# Designing a minibinder for carbon monoxide dehydrogenase subunit G

Target, carbon monoxide dehydrogenase subunit G: MDMNGSERIEAPVETVWQALNDPEILRQAIPGCESLDKTSDTAMTAKVVLKIGPIKAKFEGAVELQNLNPPHSYTIAGEGKGGLAGFAKGGADVSLEADGPDATILTYTVKAEVGGKIAQLGSRLIDSTSKKLAGEFFSKFGAIVAGGGADGEPQTA

Starting binder: SSKIIRFLKELSKIFKRELEELYEELKEENGGDEEEIEEKAESLASFLEFFYFLFAIIALRISSS

Modelled complex:
């Protein structure tokens, strides 16, 4: 499964590059997260239990950041295991290019492999759901980065 | 920080809604074979959670530090 796109963010490239390095925020943000551990400066592992109707889905995952080239690019490599005969391996390449002093073009490429028989039966749903999540993520992320300091929302003041 | 958490909570709602829709579709396709439905749903949900995990890491790496 391959997916790519780009987003223009109304913020300087250095602002977009900054990363929140707080495992507690990640733990709160990941649905069903039971544990999240930084295993090194560039690696994390997580255990998640997610409920769907009567079903409990367990996920164990690990990610590693690679090819860090501040403030321009990095790669995320990751794998996860969950369910019967199901697994995933993949990653994302992320790059930032300045579009003047106050804007950034973020480009991403995601590649993921789904194993087992389940990939054949669910590939349409996997692809459509993954595209929805990516689109929502980068559109809302760009709005947050661009508007967070200048928007004047009461919750941020 | 609170804006990023709200953003990820909104993504979590979309993610959970898509999982419920997937479960219902599997029930229709498999005609009441509860064991097969559960196996397929668990595997697909775990894969989609992997995607959510990747995007959460991306968000925290390209947001403020």
């Amino acid at each position: 499964m391959d997916m790519n796109g780009s987003e223009r963010i109304e913020a300087p490239v250095e602002t977009v590059w900054q990363a929140l390095n707080d495992p507690e925020i990640l733990r709160q943000a990941i649905p069903g997260c039971e544990s999240l551990d930084k295993t090194s400066d560039t690696a994390m592992t997580a255990k998640v239990v997610l409920k769907i109707g009567p079903i409990k889905a367990k996920f164990e995952g690990a990610v590693e950041l690679q090819n860090l080239n501040p403030p321009h690019s990095y790669t995320i490599a990751g794998e996860g295991k969950g369910g019967l005969a199901g697994f995933a391996k993949g990653g994302a390449d992320v790059s930032l290019e300045a579009d003047g002093p106050d804007a950034t073009i973020l480009t991403y490429t995601v590649k993921a492999e789904v194993g087992g028989k389940i990939a054949q039966l669910g590939s349409r749903l996997i692809d459509s759901t993954s595209k929805k999540l990516a689109g929502e993520f980068f559109s809302k992320f760009g709005a947050i980065v661009a508007g967070g300091g200048a928007d004047g929302e009461p919750q941020t003041a | 920080s609170s804006k990023i958490i709200r953003f990820l909570k909104e993504l979590s709602k979309i993610f959970k809604r898509e999982l419920e829709e997937l479960y219902e579709e599997l029930k229709e396709e498999n005609g009441g074979d509860e064991e097969e439905i559960e196996e397929k749903a668990e595997s697909l949900a775990s894969f989609l959670e992997f995607f959510y995990f990747l995007f959460a890491i991306i968000a925290l790496r390209i947001s403020s530090s």

Every structure and outcome here comes from computation rather than measurement.

## 1. L11M+R61I+I62N+S64T

Problem: The starting binder is the first incumbent, the design to beat. Its Leu11, in helix 1, touches target Glu136 and Phe137. In helix 2, its Arg61 meets target Ala19, Leu65 and Tyr74, and its Ile62 meets target Phe141. Its tail residue Ser64 grazes the target. Is L11M+R61I+I62N+S64T predicted to bind more strongly?

Solution: Yes, it is predicted to be far stronger, and becomes the incumbent. Binder Ile61 forms a backbone hydrogen bond with target Gln18, while binder Asn62 hydrogen-bonds to target Tyr74 and the Val16 backbone. Binder Thr64 also reaches that valine, and Met11 keeps leucine's partners. The new bonds may anchor the helix end, though no mutation can be credited alone.

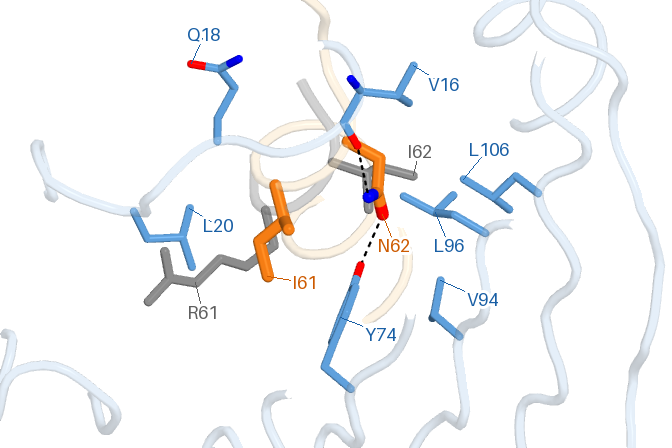
I62N and R61I near target Val16, Gln18 and Tyr74, with old side chains gray, new ones orange and target residues blue. The close-ups each come from a single predicted structure, whose polar contacts are dashed; the text follows the consensus of the predictions, so the two can differ.

## 2. S43A+F51L

Problem: In helix 2, binder Ser43 touches target Ile118, and binder Phe51 lies against target Met1, Met3, Val110, Ala112 and Ser130. Claim: S43A+F51L and the incumbent are predicted to bind about equally. True or false?

Solution: False; the mutant is predicted to bind better and becomes the incumbent. Binder Ala43 adds target Lys117 and Leu121, while binder Leu51 keeps only target Met1 and Ser130. Alanine may suit both the helix and its greasy neighbors, or leucine may fit more comfortably than the ring.

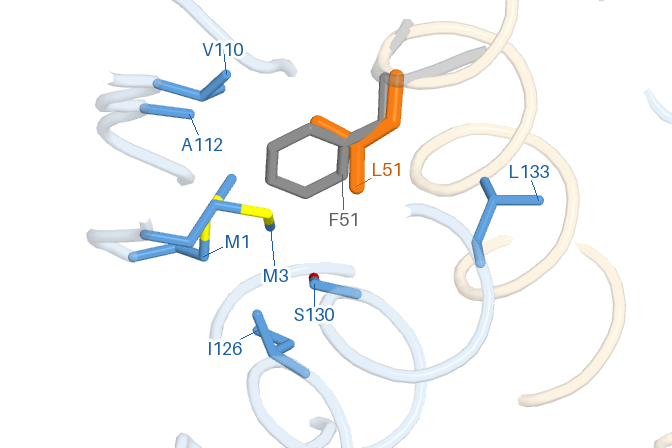
F51L among target Met1, Met3, Val110 and Ser130.

## 3. E20Q+A56L

Problem: Binder Glu20, in helix 1, touches target Ile52 and hydrogen-bonds to the Gly53 backbone. Binder Ala56, in helix 2, just reaches target Leu26, Ile30 and Phe137. Would E20Q+A56L be expected to lose grip?

Solution: Yes, its predicted grip loosens greatly, so the incumbent stays. Binder Gln20 loses the hydrogen bond, while Leu56 presses against target Ile30 and Phe137. The lost bond or crowding by leucine could be responsible.

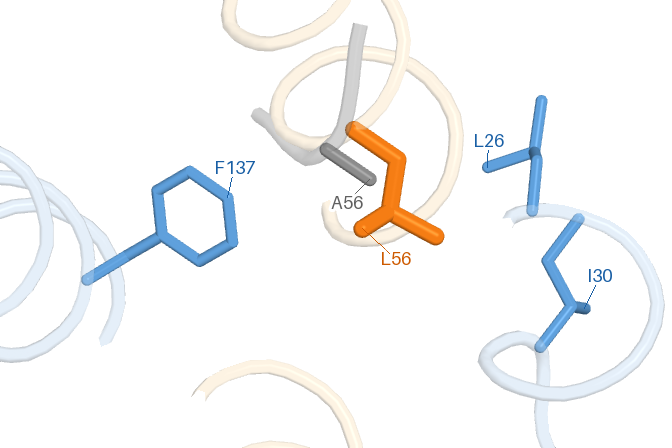
A56L beside target Leu26, Ile30 and Phe137.

## 4. F15V+I58F

Problem: Binder Phe15, in helix 1, contacts target Pro31, Leu50 and Leu133. Binder Ile58, in helix 2, contacts target Ile76, Val94 and Phe138. Classify the predicted effect of F15V+I58F on affinity: enhancing, neutral or detrimental?

Solution: Strongly detrimental in the model; neither mutation is kept. Binder Val15 retains only target Leu133, and binder Phe58 adds target Tyr74. Valine may leave a gap, while phenylalanine may overfill a site that suits isoleucine.

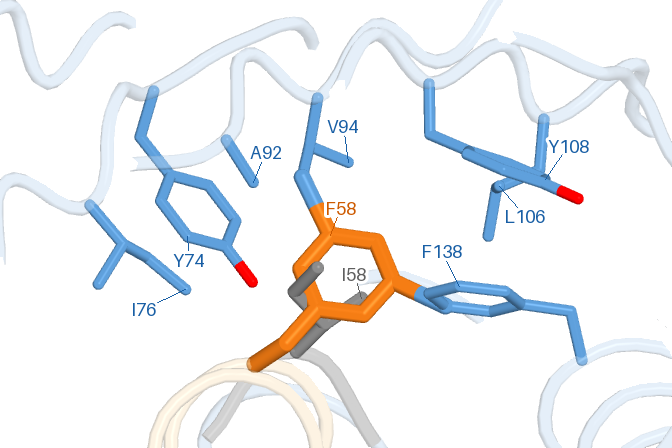
I58F among target Tyr74, Ile76, Val94 and Phe138.

## 5. L19P+E38Q+A43E+I61A

Problem: Binder Leu19, in helix 1, touches target Leu50 and Ile52. Along binder helix 2, Glu38 meets target Ile55; Ala43 meets target Lys117, Ile118 and Leu121; and Ile61 meets target Trp17, Leu65 and Tyr74. Is L19P+E38Q+A43E+I61A a stronger predicted binder?

Solution: No, it is predicted to be far weaker and is dropped. The model cannot place it reliably, so contacts offer no explanation. Proline breaking helix 1 is one plausible cause.

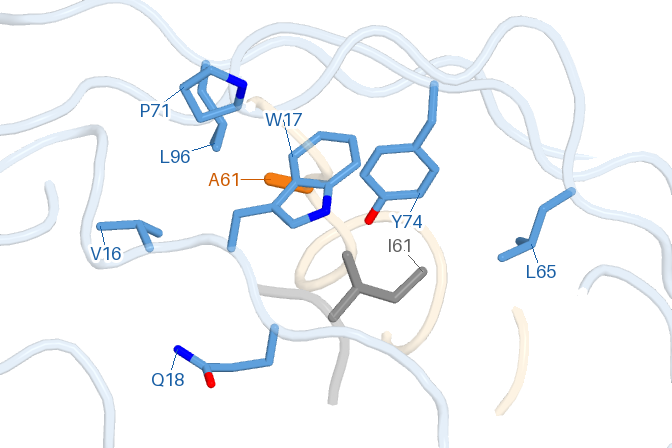
I61A, laid onto the incumbent's pose, near target Trp17, Leu65 and Tyr74.

## 6. K3Y+E18A+E42D+Y52V

Problem: In binder helix 1, Lys3 grazes target Ile144 and Val145, and Glu18 sits near the like-charged target Glu136. In binder helix 2, Glu42 touches target Ala57 and Ala85, and Tyr52 touches target Pro31 and Phe137. Claim: K3Y+E18A+E42D+Y52V roughly matches the incumbent's predicted affinity. True or false?

Solution: False; predicted binding is much worse, and the incumbent stays. The binder shifts, its Val52 meeting target Ile30 and its Asp42 hydrogen-bonding to the backbone of target Lys56. Its Tyr3 and Ala18 make little contact. Losing the ring at position 52 may help unseat it.

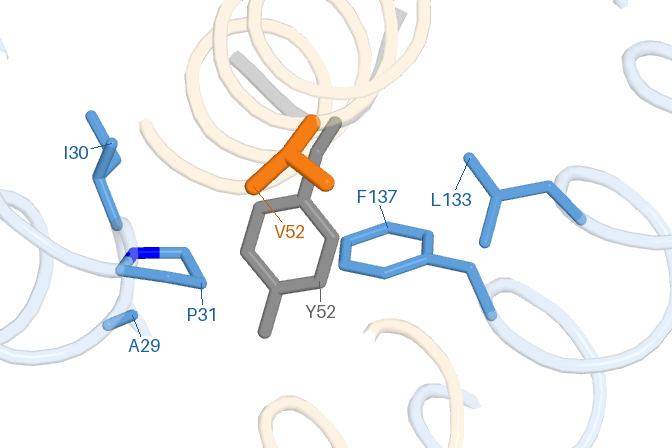
Y52V near target Ile30, Pro31 and Phe137.

## 7. I5L

Problem: Binder Ile5, early in helix 1, rests on target Ile25. Would I5L be expected to lose grip?

Solution: No, its predicted grip stays about the same, and it is not adopted. Leucine keeps that contact and adds target Gln28, suggesting that either branching pattern fits here.

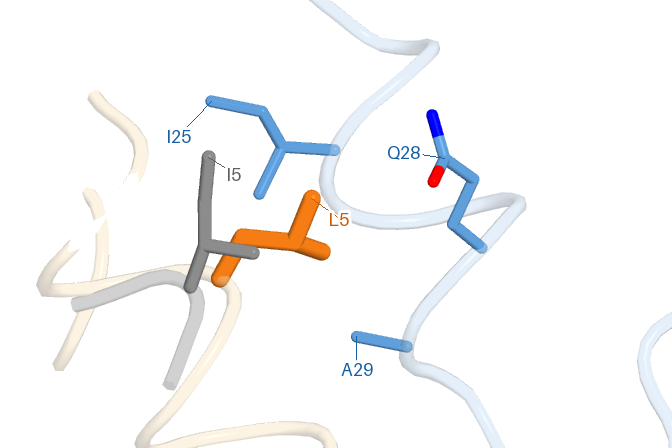
I5L beside target Ile25, Gln28 and Ala29.

## 8. K16F+A59L

Problem: Binder Lys16, in helix 1, touches target Pro31. Binder Ala59, in helix 2, faces target Phe137 and Phe141. Classify K16F+A59L for predicted affinity: enhancing, neutral or detrimental?

Solution: The prediction is strongly detrimental, so both are dropped. Binder Phe16 adds target Leu50, which binder Leu19 loses, and binder Leu59 gains no partners. The ring may displace its neighbor, or leucine may wedge apart closely fitted surfaces.

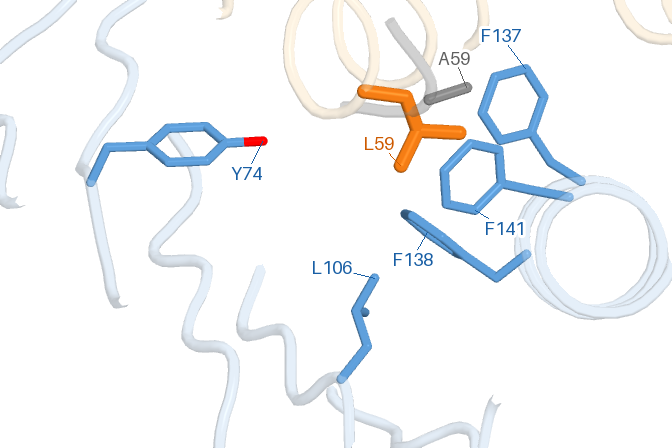
A59L near target Phe137, Phe138 and Phe141.

## 9. E49Y+L60Y

Problem: In binder helix 2, Glu49 lies against target Val48, Leu50 and Phe59, and Leu60 against target Leu20, Ile25 and Leu26. Is E49Y+L60Y a stronger predicted binder?

Solution: No, it is predicted to be weaker and is set aside. Both tyrosines keep the old partners. Binder Tyr49 adds target Ile30, and binder Tyr60 hydrogen-bonds to the backbone of target Asp22. These gains do not explain the decline; accommodating the larger rings may carry a cost.

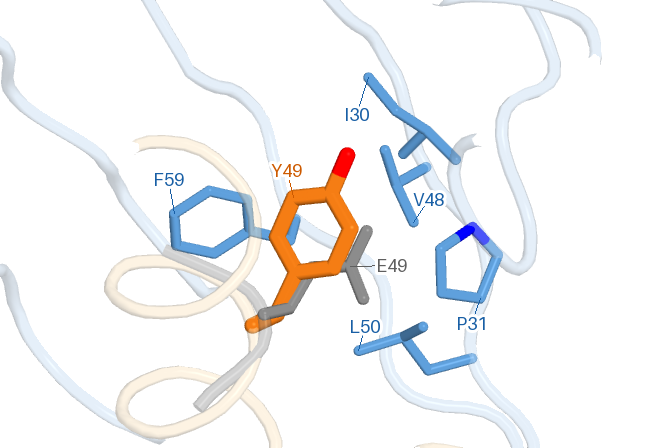
E49Y among target Ile30, Val48, Leu50 and Phe59.

## 10. I58F+I61Y

Problem: Late in binder helix 2, Ile58 touches target Ile76, Val94 and Phe138, and Ile61 touches target Trp17, Gln18, Leu65 and Tyr74. Claim: I58F+I61Y and the incumbent have similar predicted affinity. True or false?

Solution: False; the mutant is predicted to bind far worse and is discarded. Binder Phe58 adds target Tyr74, Leu106 and Phe141. Binder Tyr61 adds target Ala19 and Leu68 but loses the backbone bond to Gln18. I58F also appears in mutant 4, which suggests crowding there without isolating it.

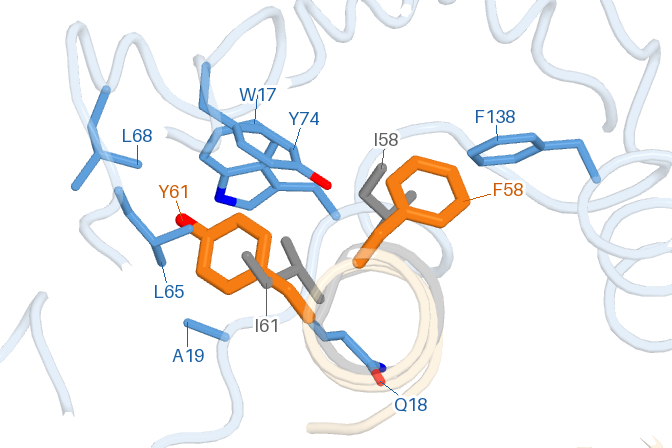
I61Y and I58F near target Trp17, Gln18, Tyr74 and Phe138.

## 11. E38K+N62H

Problem: Toward opposite ends of binder helix 2, Glu38 touches target Ile55, while Asn62 touches target Leu106 and hydrogen-bonds to target Val16 and Tyr74. Would E38K+N62H be expected to lose grip?

Solution: No, the modelled grip is about unchanged, and the incumbent remains. Binder Lys38 still touches target Ile55, so charge seems unimportant there. Binder His62 adds target Leu96 and preserves the hydrogen bonds, apparently standing in for asparagine.

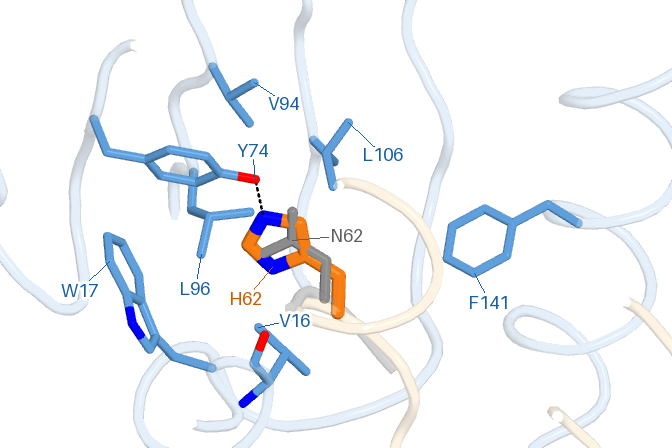
N62H among target Val16, Tyr74, Leu96 and Leu106.

## 12. N62F

Problem: Binder Asn62 ends helix 2 with hydrogen bonds to target Tyr74 and the Val16 backbone. Classify the predicted effect of N62F on affinity: enhancing, neutral or detrimental?

Solution: Strongly detrimental by prediction, so asparagine stays. Phenylalanine reaches further hydrophobic surface, including target Val94, Leu96 and Phe141, but cannot make those bonds. Given that histidine is tolerated and isoleucine was replaced in an improving mutant, hydrogen bonding probably matters more here than extra packing.

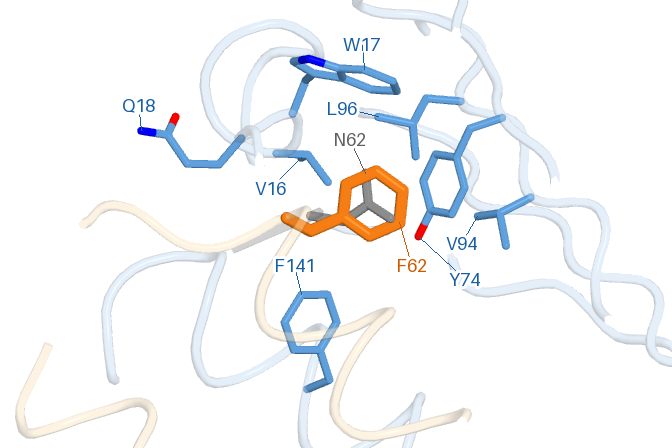
N62F among target Val16, Tyr74, Val94 and Phe141.

## 13. I5L+F7G+A59R+S65D

Problem: In binder helix 1, Ile5 touches target Ile25, and Phe7 spreads across target Phe137, Lys140, Phe141, Ile144 and Val145. Binder Ala59 faces the same phenylalanines, and terminal Ser65 grazes target Thr15 and Gln18. Is I5L+F7G+A59R+S65D predicted to bind more strongly?

Solution: No, predicted binding is far weaker, and nothing is kept. Binder Gly7 gives up the ring's packing, and Arg59 now meets target Trp17 and Asn21. Binder Leu5 touches target Gln28, while binder Asp65 has no stable partner. Since I5L alone is neutral, the missing ring and the charge introduced at a hydrophobic site are likelier causes.

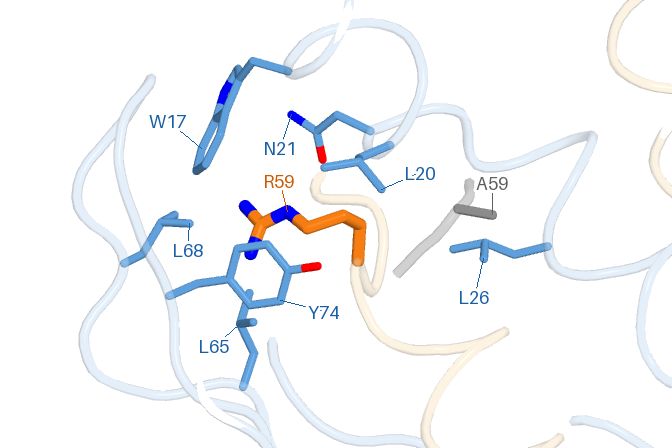
A59R near target Trp17 and Asn21, with the old binder laid onto the new pose.

## 14. E49I

Problem: Binder Glu49, midway along helix 2, contacts target Val48, Leu50 and Phe59. Claim: E49I and the incumbent are predicted to bind about equally. True or false?

Solution: True, their predicted binding is similar, and glutamate stays. Isoleucine touches the same residues, so glutamate's carbon stem may already supply enough packing.

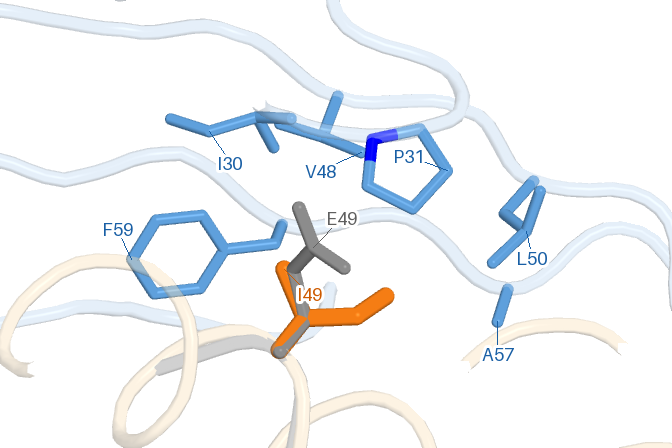
E49I beside target Val48, Leu50 and Phe59.

## 15. E18N+Y23H

Problem: In binder helix 1, Glu18 lies near target Glu136, and Tyr23 covers target Ile52, Gly53 and Pro54. Would E18N+Y23H be expected to lose grip?

Solution: No, its predicted grip holds about steady, and the incumbent remains. Binder Asn18 hydrogen-bonds to target Glu136, while binder His23 touches target Pro54 and Ile55. Relief of charge repulsion may offset reduced packing, or neither may matter much.

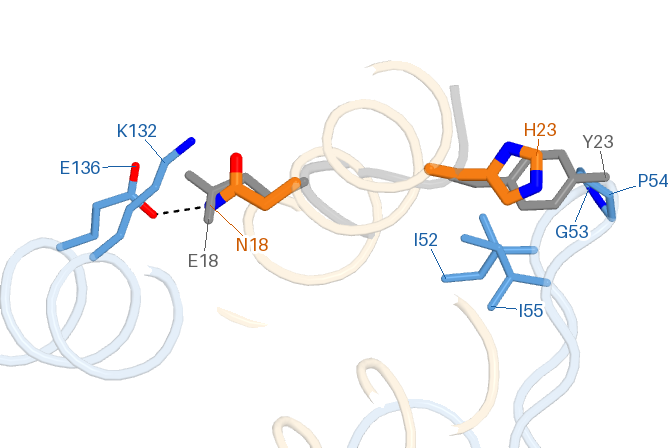
Y23H and E18N near target Ile52, Pro54, Ile55 and Glu136.

## 16. I57V

Problem: Binder Ile57, in helix 2, touches target Leu26, Val63 and Ile76. Classify I57V for predicted affinity: enhancing, neutral or detrimental?

Solution: Neutral in the model, and isoleucine stays. Valine retains only target Ile76, suggesting that isoleucine's extra reach contributes little.

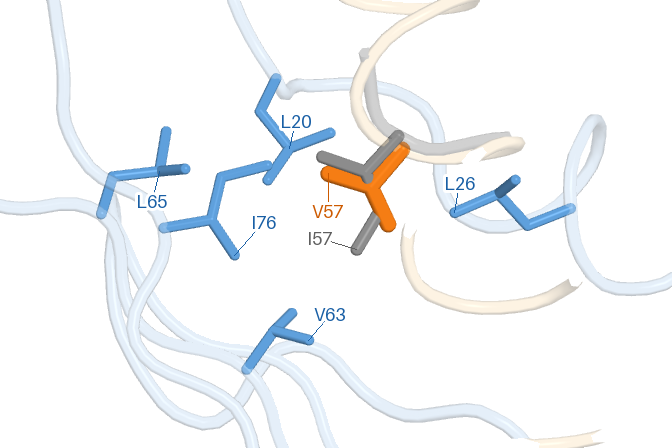
I57V among target Leu26, Val63 and Ile76.

## 17. A41R

Problem: Binder Ala41, in helix 2, sits against target Ile52. Is A41R a stronger predicted binder?

Solution: No, it is predicted to be much weaker, so alanine stays. Arginine contacts target Ile55 instead. A long, charged side chain probably fits poorly beside these hydrophobic residues.

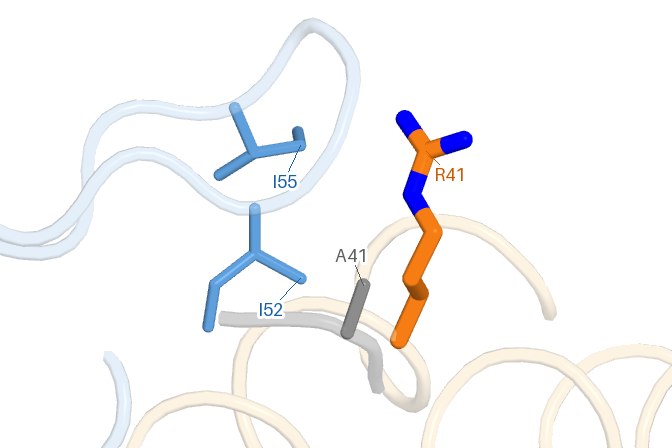
A41R beside target Ile52 and Ile55.

## 18. S46V

Problem: Binder Ser46, in helix 2, only brushes target Ala57, Lys58, Phe59, Gly82, Ala85 and Ile118. Claim: S46V and the incumbent are predicted to bind about equally. True or false?

Solution: False; the mutant is predicted to bind better and becomes the incumbent. Valine settles against target Gly82 and Ile118, likely filling space that serine leaves open. Elsewhere, binder Glu18 gains a salt bridge to target Lys132, but that also appears in losing mutants, so local packing is the likelier explanation.

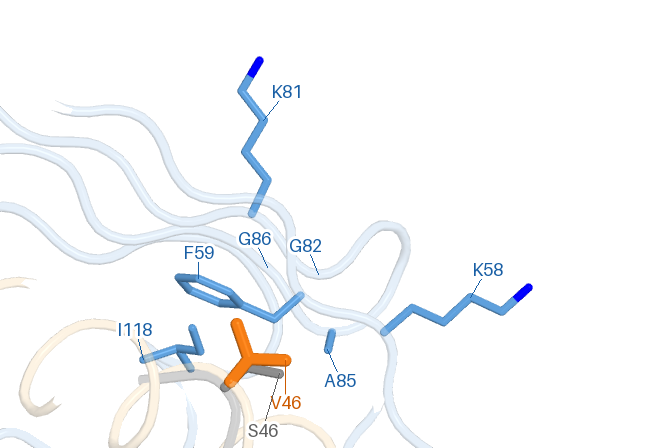
S46V among target Phe59, Gly82, Ala85 and Ile118.

## What this target wants

The best design carries L11M+S43A+S46V+F51L+R61I+I62N+S64T. It has a confidently modelled interface and is predicted to bind far better than the start.

Final binder: SSKIIRFLKEMSKIFKRELEELYEELKEENGGDEEEIEEKAEALAVFLEFLYFLFAIIALINSTS

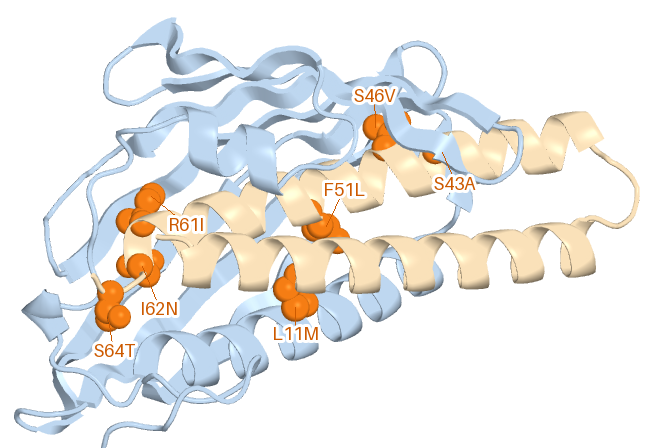
The final complex, with the target pale blue, the binder pale orange and side chains that differ from the start as orange spheres.

The predictions favor a largely hydrophobic helix 2, with binder Phe47, Phe50, Tyr52, Phe53, Phe55, Ile58 and Leu60 lying against the target's strands and helices. Helix 1 adds binder Phe7, Met11 and Phe15 around target Phe137.

The clearest predicted preferences are a compact hydrophobic valine at binder position 46, alanine over arginine at 41, and a hydrogen-bonding asparagine or histidine at 62. Combined mutations suggest, less certainly, keeping alanine at 43, 56 and 59, leucine at 51, isoleucine at 58 and 61, and aromatic rings at 7, 15 and 52. Positions 5, 49 and 57 tolerate the aliphatic replacements tried.

The predictions argue against proline within helix 1, long charged residues at close hydrophobic contacts, and enlarging side chains that already fit, especially at the expense of hydrogen bonds.